Q: A tyrosine on a helix of the target, a MarR family transcriptional regulator from Enterobacteriaceae, meets both a strand and a helix of an 81-residue minibinder.

The target sequence is: MVKPTEEEVITLLEYHGNCMTYQLANLIFANRFYQNPVTTSQVLRLMKKMEAAGKVKRVKSAYAVMICWALTTKEAV

The starting binder is: SEEFLKEVEEELKAAVKEKIAKDSALAGISLEIKLFEKDGKLYVEINGQEYPLLDVPGEDEQARQFLVYQAINVVDEVLMN

In silico complex, binder last:
């Protein structure tokens, strides 16, 4: 089992912009060339850790039940 | 191809039903699930809400597995809340 990494998340948020948790899981798998899939739960756990460290933040989602994530530095103009 | 999406949708419904049945914390939960394409983009609809998915390359077994995988991730996030 290959857990999601902070580097993978940061790279994806830089390239794709703000993403929901499930979108990050799908993108990580695709960026791993459809190998070593991750679960939404694994990604959520990582995102909460990164949030506590101030690296990401929650932003408004178009979907009420979904969390949308942004890099903390990405909101700079 | 609507037939490809219908086949994957049935596989997804079966997988979700089994997931719910295996977890007592999810007992009694009912999800209405559809897979569809709109404006060249793939979506899964869960209880009336549309969630965008990544495109899949073709309609072979790998594409089918990737589509099911993506939709399951949406379902997992919905069920966590």
């Amino acid at each position: 089992m290959v857990k999601p990494t902070e580097e993978e998340v940061i790279t994806l948020l830089e390239y794709h912009g703000n993403c929901m948790t499930y979108q990050l899981a799908n993108l990580i798998f695709a960026n791993r060339f459809y190998q070593n899939p991750v679960t939404t739960s694994q990604v959520l756990r990582l995102m909460k850790k990164m949030e506590a460290a101030g690296k990401v933040k929650r932003v408004k989602s178009a979907y009420a039940v979904m969390i949308c994530w942004a890099l903390t530095t990405k909101e700079a103009v | 191809s609507e037939e490809f999406l219908k086949e994957v949708e049935e596989e997804l419904k079966a997988a979700v039903k089994e997931k719910i049945a295996k977890d007592s914390a999810l007992a009694g939960i009912s999800l209405e699930i559809k897979l569809f394409e709109k404006d060249g983009k793939l979506y899964v609809e869960i209880n009336g809400q549309e969630y965008p998915l990544l495109d899949v390359p073709g309609e072979d077994e790998q594409a089918r597995q990737f589509l099911v995988y993506q939709a399951i991730n949406v379902v997992d996030e919905v069920l966590m809340n």

How do they fit together?

A: That tyrosine is the target's Y22. The binder's third strand lies against it and against target Y63 and M66, while the binder's second helix runs past target F29, N26 and T40. All structures and binding effects described here are computed predictions, with no laboratory measurement behind them. Each mutant is compared with the parent sequence, meaning the best design so far.

Q: Binder Y51 rests against target Y22, Y63 and M66. What does Y51L do?

A: The modelled interaction stays about as strong, so the parent sequence is kept. Leucine reaches the same residues, which suggests that a nonpolar side chain can serve here without an aromatic ring.

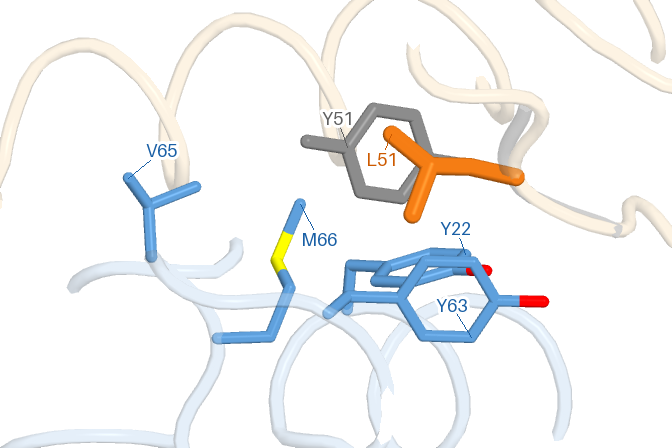
Y51L beside target Y22, Y63, V65 and M66, with the old side chain gray, the new one orange and target residues blue. Only one of the repeated predictions is pictured each time, with dashes for its possible hydrogen bonds; the text follows the consensus of the predictions, so the two can differ.

Q: What about F66R, at a phenylalanine touching target F29 and Y34?

A: It is predicted to improve binding and joins the parent sequence. Arginine keeps both aromatic partners, and its positive charge may interact favorably with their rings. Contacts of binder Y69 and Q70 also shift, so the benefit need not be purely local.

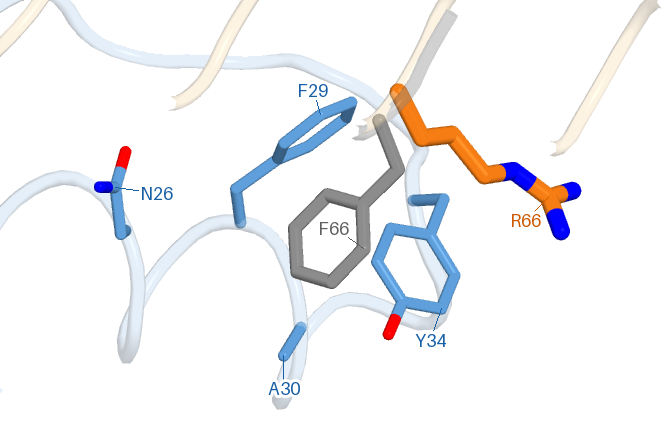
F66R with target N26, F29, A30 and Y34.

Q: In a binder loop, P57 only grazes target Y34. How does P57I fare?

A: The modelled interface deteriorates, and proline stays. Isoleucine finds no lasting target contact, and binder R66 loses touch with target F29. Proline's rigidity may help hold the loop in a useful shape.

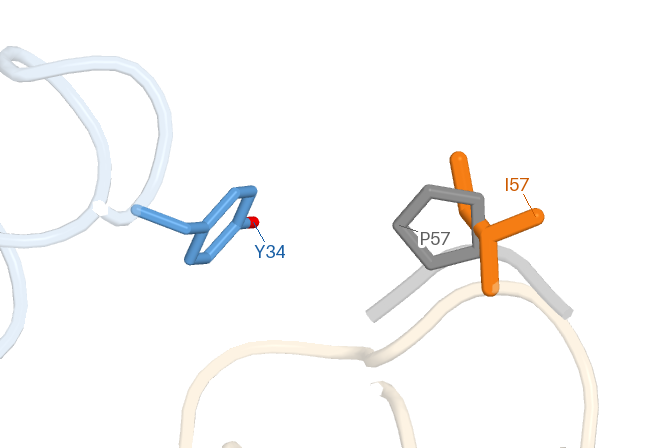
P57I near target Y34.

Q: Binder M80 leans on target T40 and L44. What happens with M80L?

A: Predicted binding is essentially unchanged, and the substitution is not adopted. The shorter, branched leucine only brushes target T40, S41 and L44, so close packing here seems to matter little.

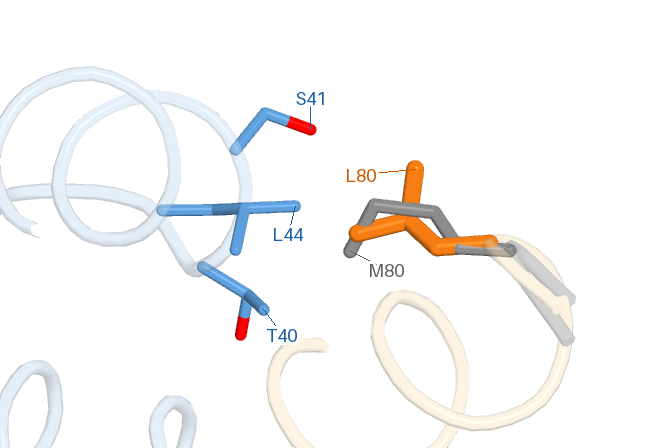
M80L with target T40, S41 and L44.

Q: Binder N73 hydrogen-bonds to target N26 and T40. What is the effect of N73K?

A: This mutant is expected to be a far weaker binder and is set aside. Lysine lies against target A25 and N26 and keeps its backbone bond to T40, but the side-chain hydrogen bonds disappear. Binder Y69 also loses its hold on target V38. A long, charged side chain may fit poorly here and disturb its neighbors.

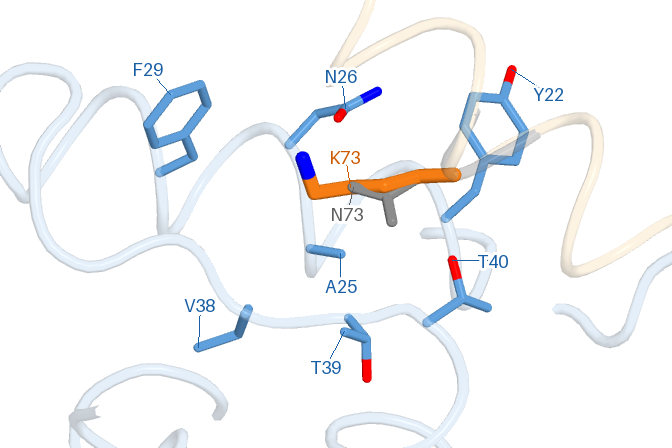
N73K among target A25, N26, V38, T39 and T40.

Q: And M80S, at the methionine beside target T40 and L44?

A: The modelled interaction is about the same, so methionine remains. Serine makes no persistent contact with the target, again suggesting that this side chain contributes little.

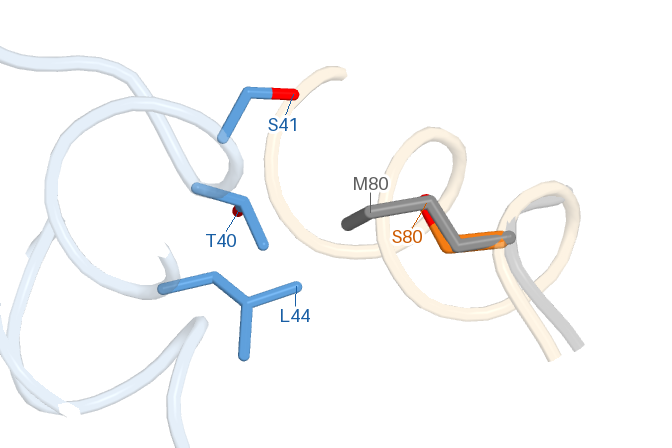
M80S with target T40, S41 and L44.

Q: Binder Q70 touches target N26 and bonds to it through its own backbone. What does Q70H bring?

A: The modelled interface improves, and the parent sequence now carries both F66R and Q70H. Histidine makes the same contacts, so these alone do not explain the gain. Elsewhere, binder V56 and P57 settle against target Y34, and binder N73 bonds to the backbone of target V38, while binder Y51 leaves target Y22. The benefit may come from this wider adjustment.

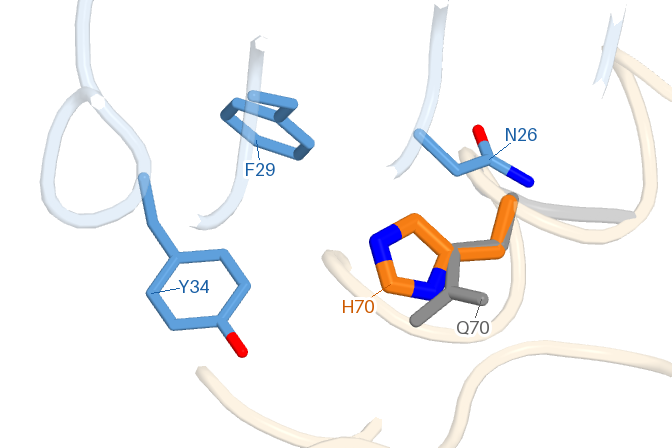
Q70H with target N26, F29 and Y34.

Q: Binder N73 now bonds to target N26, T40 and the V38 backbone, and touches T39. How does N73L compare?

A: Predicted binding holds roughly level, and asparagine is retained. Leucine sits against target A25 and T39 and keeps the backbone bond to T40, while binder H70 gains contact with target F29. Nonpolar packing may offset the missing side-chain bonds. That points to lysine's charge or length as its problem, more than the loss of those bonds.

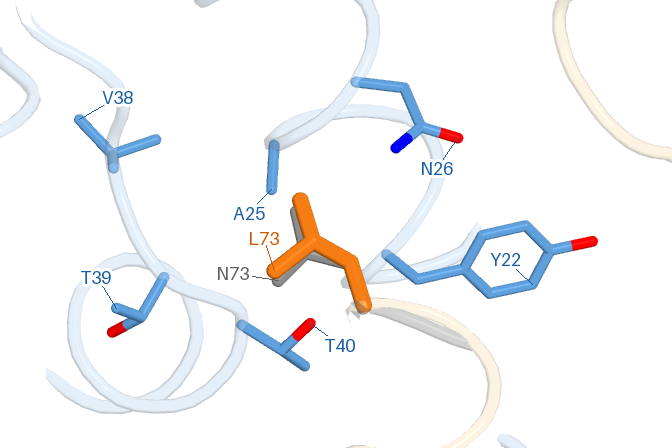
N73L among target A25, N26, V38, T39 and T40.

Q: Binder V74 sits against target Y22. What follows from V74W?

A: The modelled interaction gets weaker, so valine stays. Tryptophan still meets Y22 but gains no other partner, and its large ring system is probably awkward in a space suited to valine.

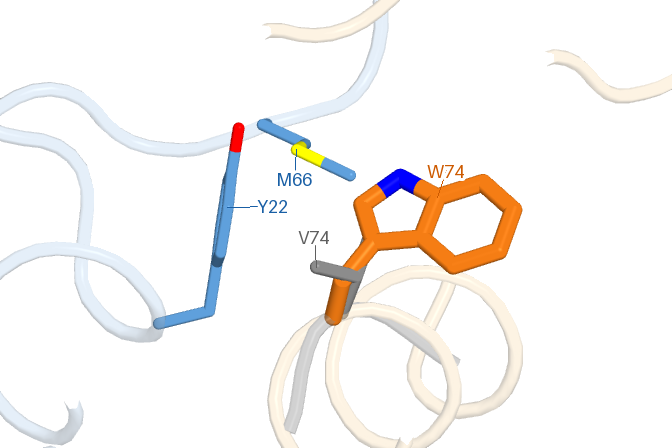
V74W with target Y22 and M66.

Q: And V74Y, at that same contact with target Y22?

A: It is predicted to impair binding severely and is dropped. Tyrosine reaches target M66 as well as Y22, so an added contact need not mean a better fit. Both aromatic substitutions suggest limited room, though the contacts do not explain why tyrosine fares worse.

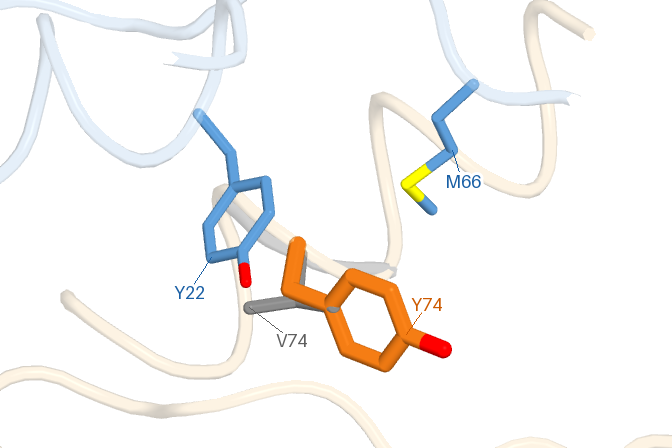
V74Y with target Y22 and M66.

Q: The binder's loop residue L53 has no stable contact with the target. What does L53S do?

A: The mutant is expected to be a much weaker binder, and leucine is kept. Serine does not engage the target either, but other contacts rearrange: among the changes, binder P57 leaves target Y34 and binder N73 loses its bond to target V38. Leucine may support the loop from within the binder in a way that small, polar serine cannot.

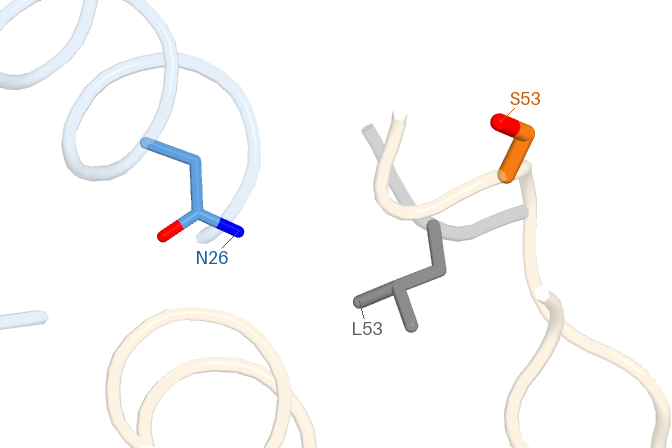
L53S near target N26.

Q: In the same loop, D55 makes only glancing contact with target Y34. What about D55W?

A: The modelled interface deteriorates, leaving the parent sequence as it is. Tryptophan still only skims Y34, and the contacts gained elsewhere do not explain the decline. A bulky, hydrophobic group may be ill suited to a loop position that offers it so little target surface.

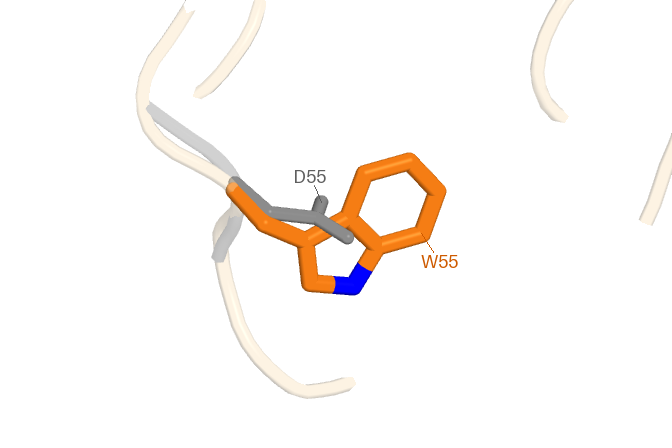
D55W, with no target residue close enough to be drawn.

Q: Binder E77 touches target T21, Y22, T40 and M66, and bonds to the Y22 backbone. How does E77D turn out?

A: The modelled interaction gets stronger, and E77D is carried forward alongside F66R and Q70H. Aspartate keeps the hydrogen bond and the same neighbors except T21. Being shorter and less flexible, it may present its carboxylate to the target backbone at a lower cost in strain or freedom of motion.

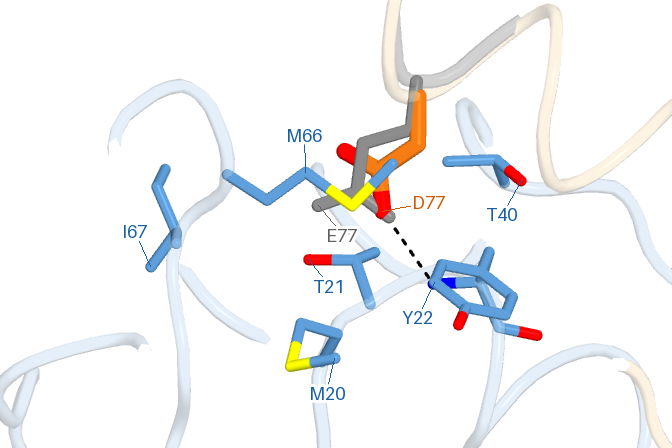
E77D with target T21, Y22, T40 and M66.

Q: Binder Y69 lies against target F29, P37 and V38, and bonds to the V38 backbone. What comes of Y69M?

A: There is no appreciable change in predicted binding, so tyrosine stays. Methionine keeps F29 and P37 but gives up V38, suggesting that covering this nonpolar patch matters more than the hydrogen bond.

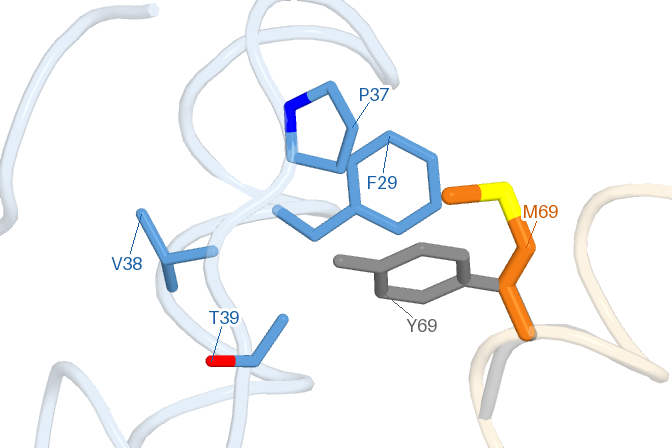
Y69M with target F29, P37, V38 and T39.

Q: Binder D77 bonds to the backbone of target Y22 and touches Y22, T40 and M66. What does D77F do?

A: It is predicted to impair binding, and aspartate remains. Phenylalanine extends to target M20 and T21 as well, but cannot form the hydrogen bond. The extra packing apparently fails to compensate for depriving a backbone group of its polar partner.

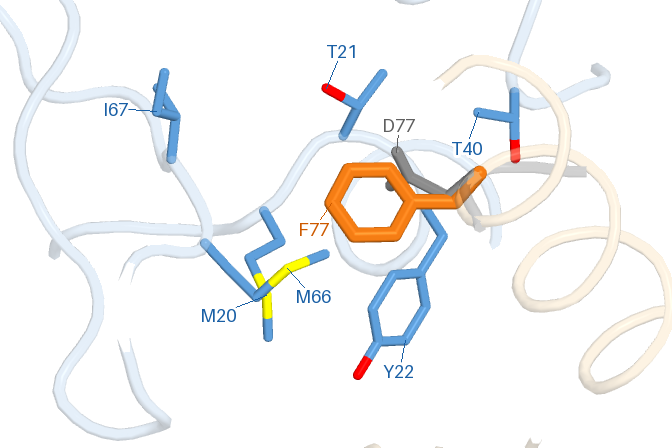
D77F with target M20, T21, Y22, T40 and M66.

Q: On the binder's third strand, E50 lightly brushes target Y63. What about E50H?

A: The modelled interface is about as good as before, and the parent sequence stands. Histidine makes no sustained target contact, which fits a peripheral position.

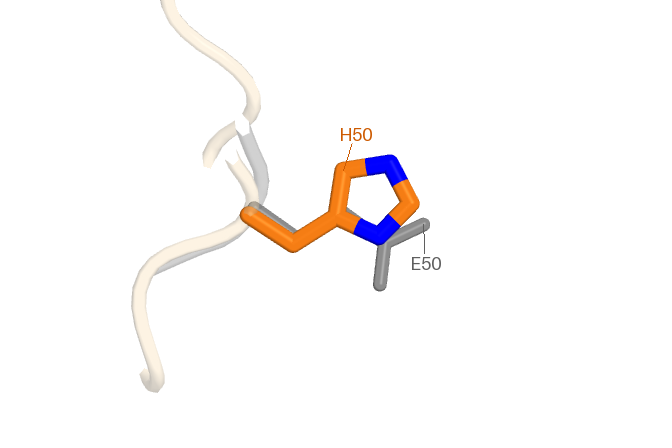
E50H, with no target residue near enough to be drawn.

Q: Which design comes out best overall?

A: The one carrying F66R, Q70H and E77D. It is expected to be a far stronger binder than the starting design, and its interface is predicted with confidence.

Its sequence is: SEEFLKEVEEELKAAVKEKIAKDSALAGISLEIKLFEKDGKLYVEINGQEYPLLDVPGEDEQARQRLVYHAINVVDDVLMN

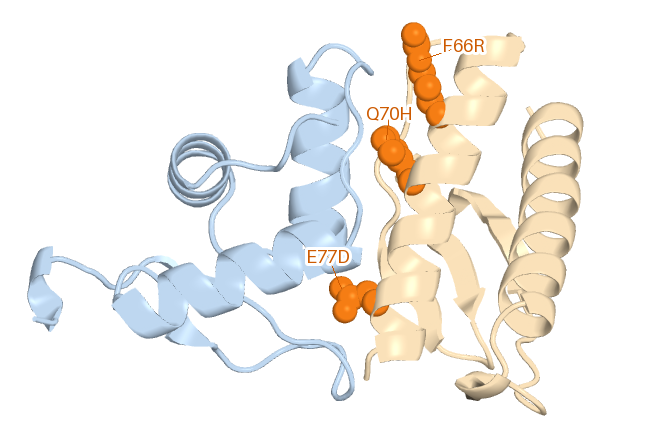
The whole final complex, with the target pale blue, the binder pale orange and side chains that differ from the start as orange spheres.

Q: So what does this target want from a binder?

A: Along the binder's helix, the predictions favor arginine at 66 against target F29 and Y34, histidine at 70 beside target N26, compact valine at 74 against target Y22, and a short carboxylate at 77 bonding to the Y22 backbone.

Other binder positions allow more choice. Position 51 takes tyrosine or leucine against target Y63 and M66, position 69 takes tyrosine or methionine over target F29 and P37, and position 73 takes asparagine or leucine near target T39 and T40. Positions 50 and 80 seem indifferent to the substitutions tried.

In the binder's loop, the predictions favor keeping L53, D55 and P57, even where direct contact is slight or absent. They weigh against serine at 53, tryptophan at 55 and isoleucine at 57, and on the helix against lysine at 73 and aromatic bulk at 74 or 77.